The target is a BolA family transcriptional regulator, possibly a single domain of the full protein. Its binding site combines a helical surface, carrying both hydrophobic and charged side chains, with neighbouring strands and histidine-bearing loops. Every structure here is a modelled complex of target and binder, and every outcome is a prediction from those models, not a measurement.

Target sequence: MATTPELIHGYISAGLECTHLDVKGDGHHFEAVIVSPAFAGKRPIQRHQIVYAALGDRMREEIHALSMKTLTPEEFGG

Starting minibinder, 93 residues: SNAVYAMLSPSFRRLLRRIVRRAIRRRERGEDISDIVEEVRRLLERYVRRVEEEGDDTVEAHAIVLLGLYHVLRFAARSRDVIYLRYILRQLQ

Computed backbone of the complex, before any changes:
Amino acid sequence: MATTPELIHGYISAGLECTHLDVKGDGHHFEAVIVSPAFAGKRPIQRHQIVYAALGDRMREEIHALSMKTLTPEEFGG
Amino acid sequence: SNAVYAMLSPSFRRLLRRIVRRAIRRRERGEDISDIVEEVRRLLERYVRRVEEEGDDTVEAHAIVLLGLYHVLRFAARSRDVIYLRYILRQLQ
Repeated sequence: MATTPELIHGYISAGLECTHLDVKGDGHHFEAVIVSPAFAGKRPIQRHQIVYAALGDRMREEIHALSMKTLTPEEFGG
Repeated sequence: SNAVYAMLSPSFRRLLRRIVRRAIRRRERGEDISDIVEEVRRLLERYVRRVEEEGDDTVEAHAIVLLGLYHVLRFAARSRDVIYLRYILRQLQ
């Protein structure tokens, strides 16, 4: 089964509290806007690690090229 | 983000191109690449430590690229599919 934006959305939302989550892609390359209070006080590399951890084994097998924008709710809402 | 590749030093870009090409060649021959996965994991760990110590945005861009490459290599090691390694190689040009 090919990976879809809907599958990635489900994997992220199951493993990470998100106040906004948008996933787009063409089956090969995916872009995500991920807004989570878990990112507060975290540097960009730490935020990326949190997302990869939430994806777990599914990242190793189902998610292929994910470009991420990782924002706190404050950063997103202003 | 897309901008992180633009922040890579030329020497680091050359290093990553060599690593990615080696991984592609070995996977196409059906060879195990666990040693290459581990090589990138150790490099990532070093760069994460440098981010923690220095707080440098350029070092952090390198760490972010390494993190993505590490996960793509793990995928290639299990699936034998090198398509995403080729994508990364294109970004490193």

At the start, the binder's fourth helix supplies most of the interface. Its A63, I64, L67 and H71 cover a patch formed by target P44, I45, H48, Q49 and Y52. At one end, binder D57 and E60 form salt bridges with target R43. At the other, binder R74, F75 and R78 face target R60 and E61. From the fifth helix, Y84 and Y87 reach target H29, H64 and A65. Mutations are always in the binder, and each variant is built on and compared with the reference, the best design up to that point.

There is reason to expect that I64A+R78E+Y87S makes binding to the target weaker. Binder I64 fits against target P44, I45 and H48, whereas alanine only grazes I45. S87 gives up the tyrosine's packing on target H29 and A65. E78 trades a salt bridge with target E61 for one with R60, and several binder contacts with target R43 disappear. Shrinking two packing side chains probably costs more than the new charge pairing returns, though the effects are not separated. The starting design remains the reference.

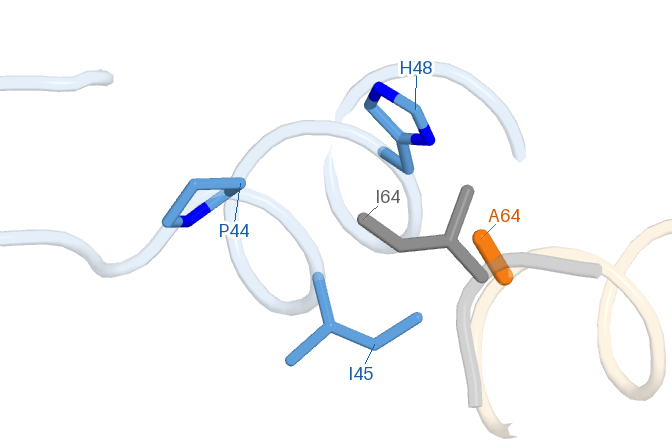
I64A beside target P44, I45 and H48, with the old side chain gray, the new one orange and target residues blue. Dashes in these pictures mark polar contacts in a single prediction; a bond that most other predictions lack is treated as absent in the text.

Flag on N2F+V72F+F75L: predicted affinity about unchanged. Binder position 2 loses its hydrogen bond to target S67, and the phenylalanine makes only glancing contact. F72 reaches target M59 and I63, where valine merely brushed H64, and L75 rests on M59 in place of the phenylalanine's contact with E61. The new hydrophobic contacts may simply offset the losses. The mutations are not kept.

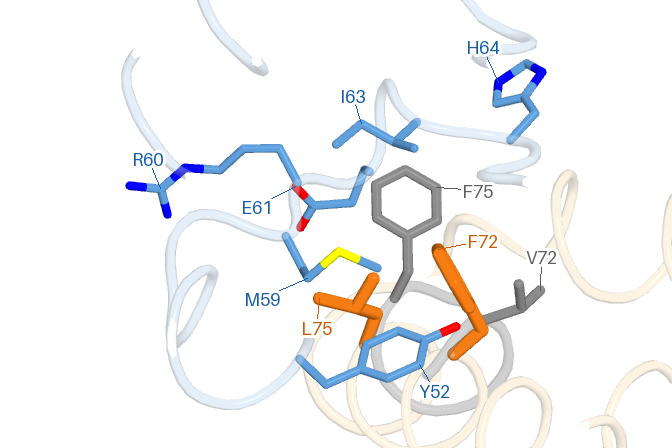
V72F and F75L with target Y52, M59, R60, E61, I63 and H64.

Mutant E60D+R78F; modelled target binding is enhanced. The shorter binder D60 keeps the salt bridge with target R43 and the hydrogen bond to the I45 backbone, although it no longer packs on I45. Binder R78 paired with target E61 but also sat near the like-charged R60; phenylalanine lies against both without that repulsion. Elsewhere, binder V51 gains contact with target I45, Y84 gains a hydrogen bond to target H28, and F75 leaves target E61. Either mutation could be responsible, and both enter the new reference.

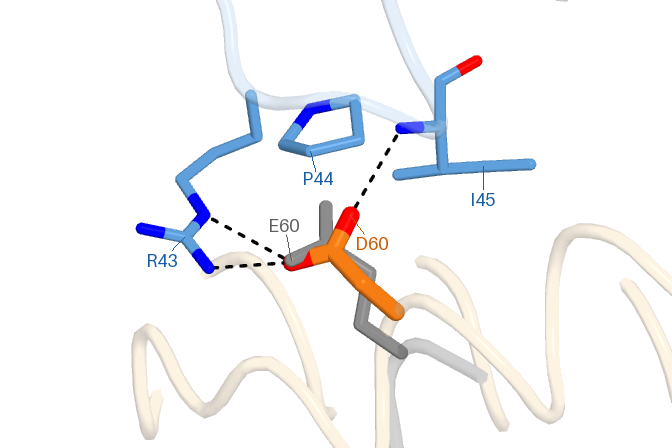
E60D with target R43, P44 and I45.

S1F+D56V is expected to make binding much weaker. In the reference, binder S1 only skims target S67, and D56 only skims R43. The variant has no reliable docked arrangement, and such marginal contacts do not explain why. Both mutations put hydrophobic side chains on polar loop positions, which might disturb the binder itself. Neither is retained.

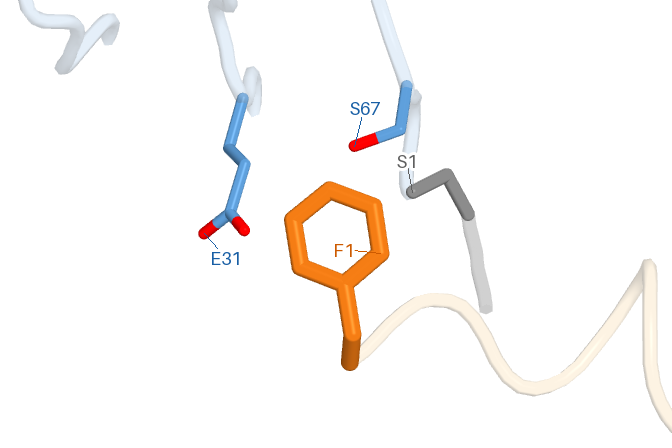
S1F, overlaid on the reference pose, with target E31 and S67.

Flag on V20T: a predicted loss of affinity. Position 20, in the binder's second helix, has no stable contact with the target as either residue. The distant hydrogen bond from binder Y84 to target H28 disappears. Adding a hydroxyl could unsettle the binder's own packing, but the contacts offer no direct explanation. V20 stays.

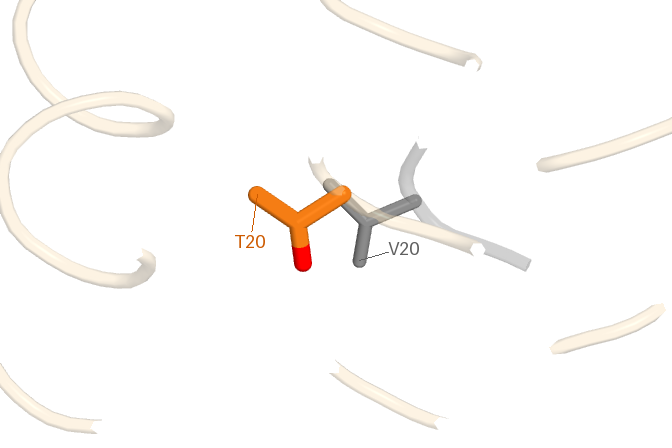
V20T, with no target residue near enough to be drawn.

Mutant H71I+A76V; computed target binding is greatly diminished. Binder I71 keeps the histidine's contact with target Y52 and adds M59, while position 76 stays off the interface. However, binder L67 loses target Q49, and Y84 loses its hydrogen bond to target H28. Two β-branched residues, which suit helices relatively poorly, may distort the main binding helix despite the added contact. The reference is unchanged.

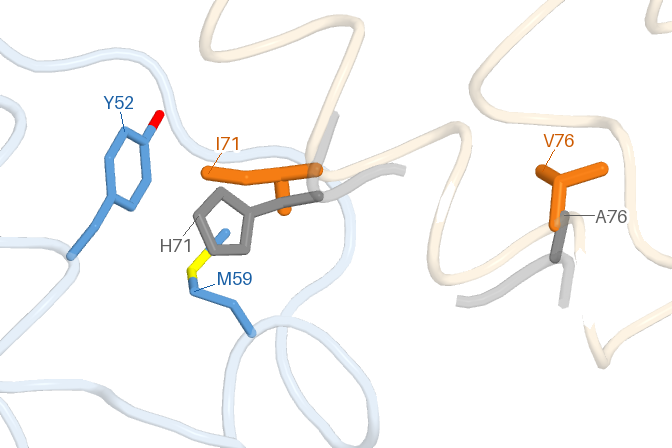
H71I and A76V with target Y52 and M59.

With D56E+D60S+Y84N, there is reason to expect far weaker binding. The complex cannot be modelled with confidence, so only the old contacts can be read. Serine removes the charge that binder D60 pairs with target R43, and asparagine replaces the ring lying on target H64 and A65. E56 lengthens a loop residue at the edge of the site. Losing the carboxylate at 60 is a plausible cause, but it is not isolated. All three are dropped.

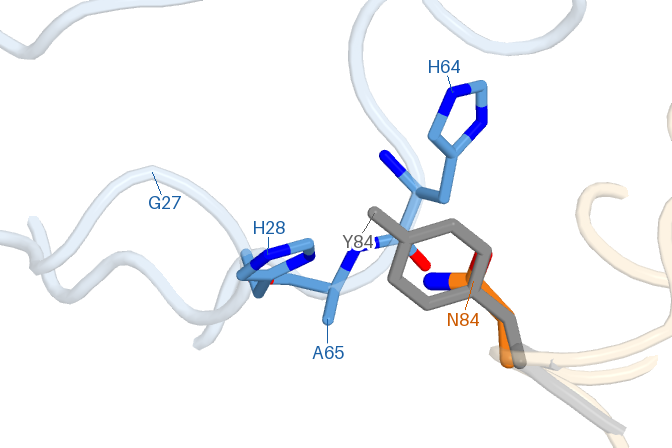
Y84N, superposed on the reference pose, with target G27, H28, H64 and A65.

Flag on H71Q+F78D: little or no predicted change in affinity. Binder Q71 contacts target Y52 and also M59, so a ring appears unnecessary here. D78 exchanges the phenylalanine's packing on target R60 and E61 for a salt bridge with R60. This oppositely charged target pair seems able to accommodate quite different partners. The reference stands.

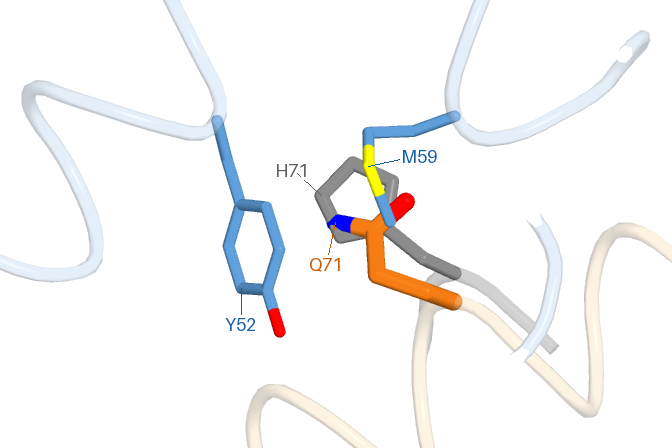
H71Q with target Y52 and M59.

Mutant S1D+H62F+F78R; target binding is predicted to be roughly preserved. Binder position 1 still just brushes target S67, and position 62 makes no lasting target contact before or after. The restored R78 packs on target E61 but not R60. That arginine can return at no evident cost hints that E60D mattered in the earlier gain, although the accompanying mutations leave this uncertain. Nothing is carried forward.

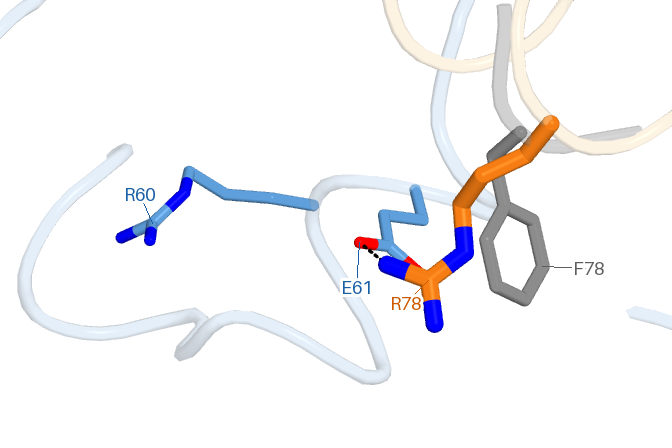
F78R with target R60 and E61.

D57N+L67K+F78H can be expected to weaken binding sharply. No dependable pose emerges. In the reference, binder L67 sits at the heart of the site against target I45, H48, Q49 and Y52, where a lysine would probably bury a charge without a partner. N57 also removes a salt bridge with target R43, and H78 changes the ring facing target R60 and E61. The lysine is the likeliest cause, though not tested alone. The variant is set aside.

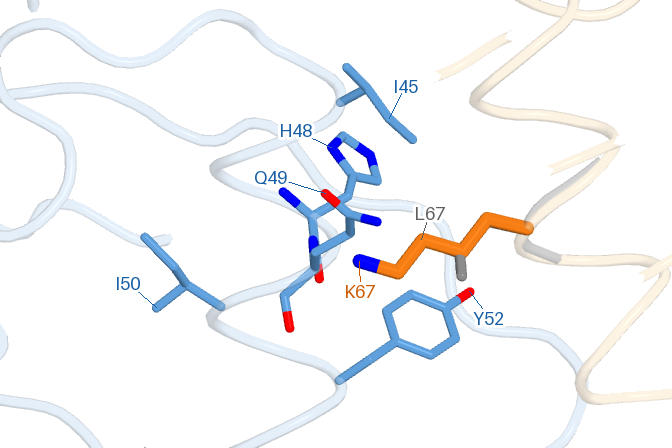
L67K, overlaid on the reference pose, with target I45, H48, Q49, I50 and Y52.

Flag on A63L: a large predicted loss of affinity. Binder A63 rests its methyl group on target I45, and with leucine the model no longer places the binder reliably. This single mutation suggests that the helix passes too close to I45 to admit a larger side chain, even a hydrophobic one. A63 stays.

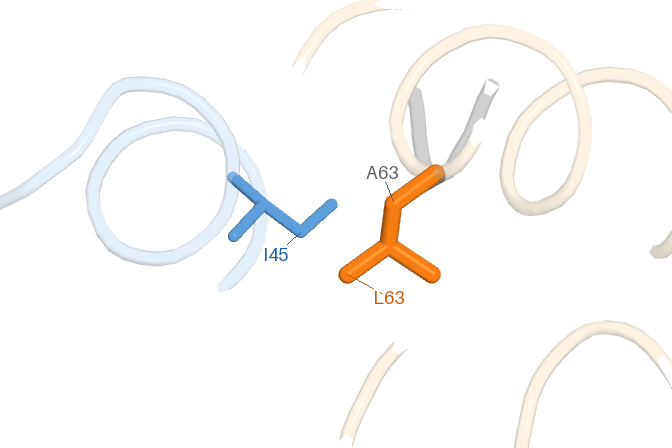
A63L next to target I45.

Mutant A63V+I64F+L67Y; modelled target binding is severely diminished. All three original binder residues contact target I45, with I64 and L67 also sharing H48. Each is enlarged, and the binding pose becomes uncertain. Overfilling a closely fitted surface is a reasonable inference, consistent with A63L, but the blame cannot be divided. The original residues remain.

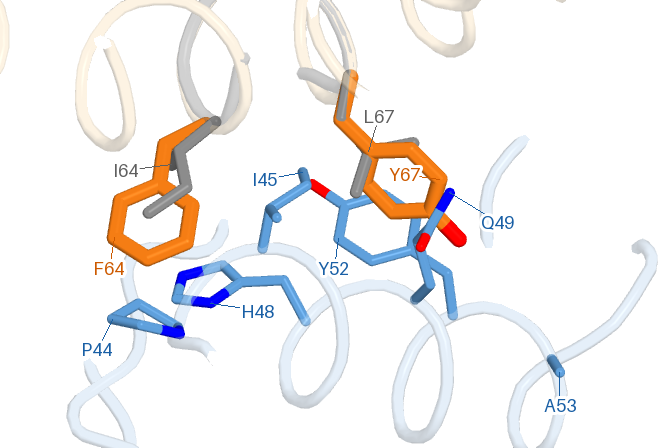
L67Y and I64F, superposed on the reference pose, with target P44, I45, H48, Q49, Y52 and A53.

The expectation for D60P+L67F+F75L is much weaker binding. Again the binder has no well-defined placement. Proline removes the binder D60 carboxylate that engages target R43 and the I45 backbone, and it constrains the helix. F67 brings a rigid ring to the central leucine's position, while L75 replaces a ring that lies on target H64 in this reference. F75L appeared earlier in a neutral variant, so suspicion falls more on the other two. None is adopted.

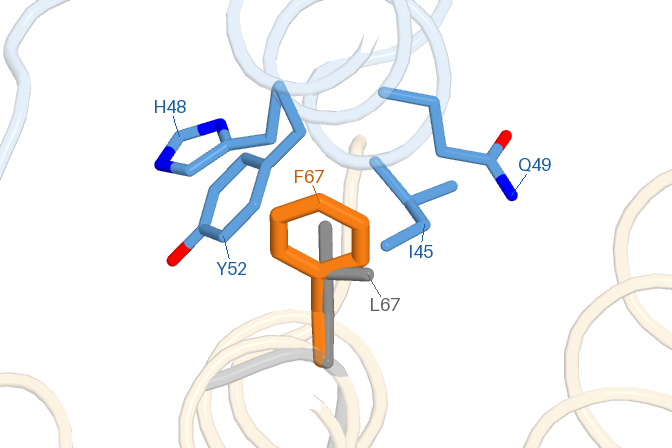
L67F, overlaid on the reference pose, with target I45, H48, Q49 and Y52.

Flag on Y84G: a large predicted gain in affinity. Binder Y84 hydrogen-bonds to target H28 and packs on H64 and A65, which glycine hardly reaches. Yet the fourth helix gains contacts: binder D60 with target I45, V72 with A65, and F75 with E61. Binder V51 and D60 stop packing on target R43. The tyrosine may have been propping the binder away from a better fit. In that light, its lost hydrogen bond is a poor explanation for earlier setbacks, and Y84N may not have been the harmful part of its variant. Y84G joins the reference.

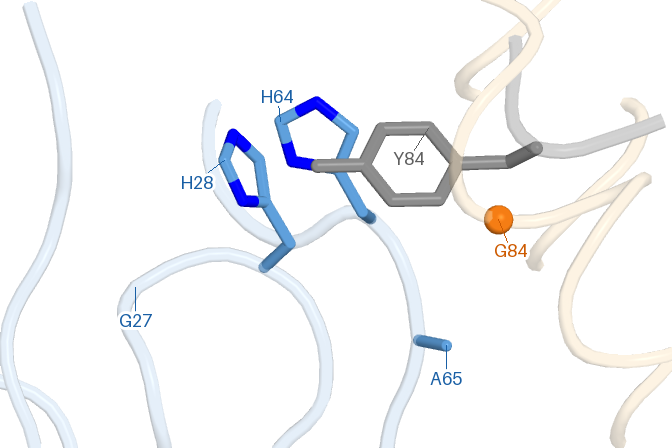
Y84G with target G27, H28, H64 and A65.

Mutant D56E+A63V; computed target binding is strongly diminished. No trustworthy pose is found. Binder D56 has only a faint contact with target R43, whereas A63 sits directly on I45. Crowding by valine would agree with the other enlargements at 63, but every variant altering D56 has also fared badly, so either may contribute. Both are discarded.

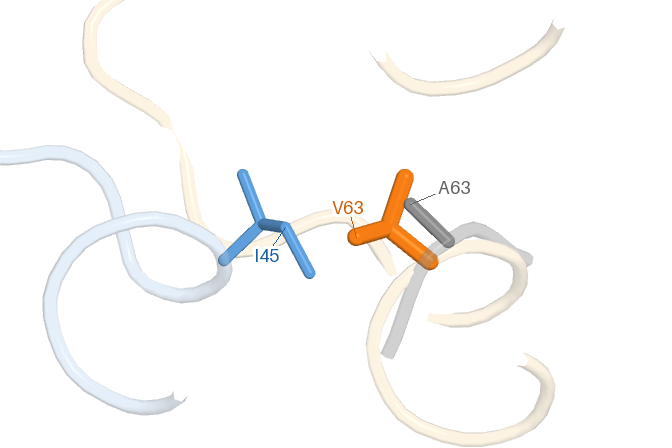
A63V, superposed on the reference pose, with target I45.

There is reason to expect that G68Q+F78Y+Y87W makes binding stronger. Binder G68 scarcely meets target Y52, while glutamine reaches a target strand and hydrogen-bonds to the L66 backbone and to S67. Y78 keeps the packing on target R60 and E61. W87 still lies on target H29 but loses the tyrosine's hydrogen bond to it. The glutamine's new bonds are an attractive explanation, although no variant isolates them. All three mutations are kept.

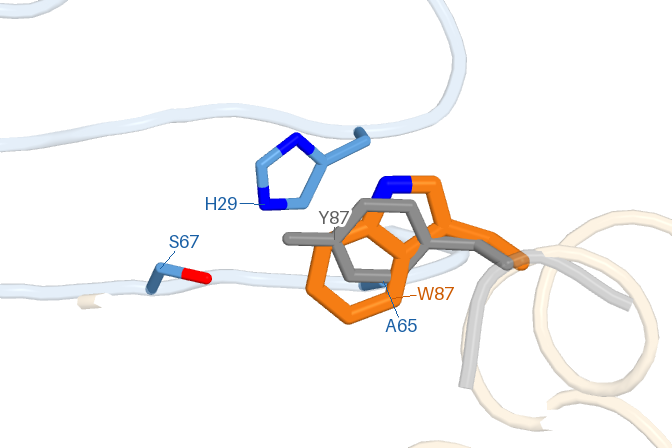
Y87W with target H29, A65 and S67.

This variant is the best overall, with a confidently modelled interface and much stronger predicted binding than the start. It carries E60D+G68Q+R78Y+Y84G+Y87W.

Final sequence: SNAVYAMLSPSFRRLLRRIVRRAIRRRERGEDISDIVEEVRRLLERYVRRVEEEGDDTVDAHAIVLLQLYHVLRFAAYSRDVIGLRWILRQLQ

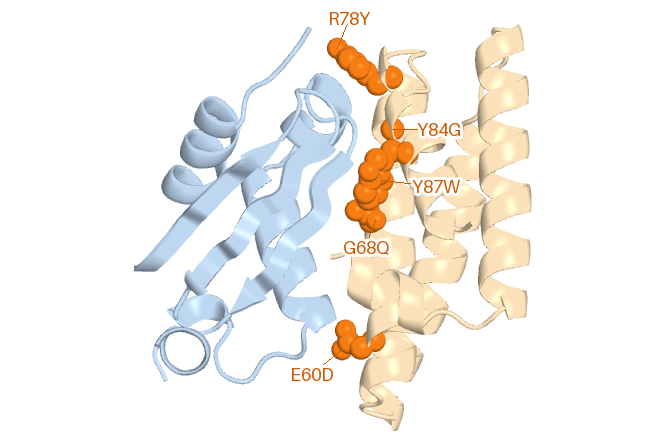
The whole final complex, with the target pale blue, the binder pale orange and side chains that differ from the start as orange spheres.

For this target, the predictions favor a helix fitted closely over I45 and its neighbours P44, H48, Q49 and Y52. On the binder, that means a small alanine at 63, aliphatic I64 and L67, and aspartate at 60 to hydrogen-bond to the target I45 backbone. Farther along, the best design uses Q68 to bond with target L66 and S67, H71 to cover Y52 and M59, V72 to meet A65, and F75 to lie along R60 through H64. Binder position 78 takes an aromatic ring against target R60 and E61 but appears tolerant of charged residues too.

The predictions also favor glycine over tyrosine at binder position 84, with nearby D81 and I83 contacting target H64 and a ring at 87 on target H29. They argue against enlarging position 63 and against threonine at 20. More tentatively, because these mutations came in combinations, they disfavor resizing I64, charged or aromatic residues at 67, losing the carboxylate at 60, altering D56, and paired β-branched residues at 71 and 76.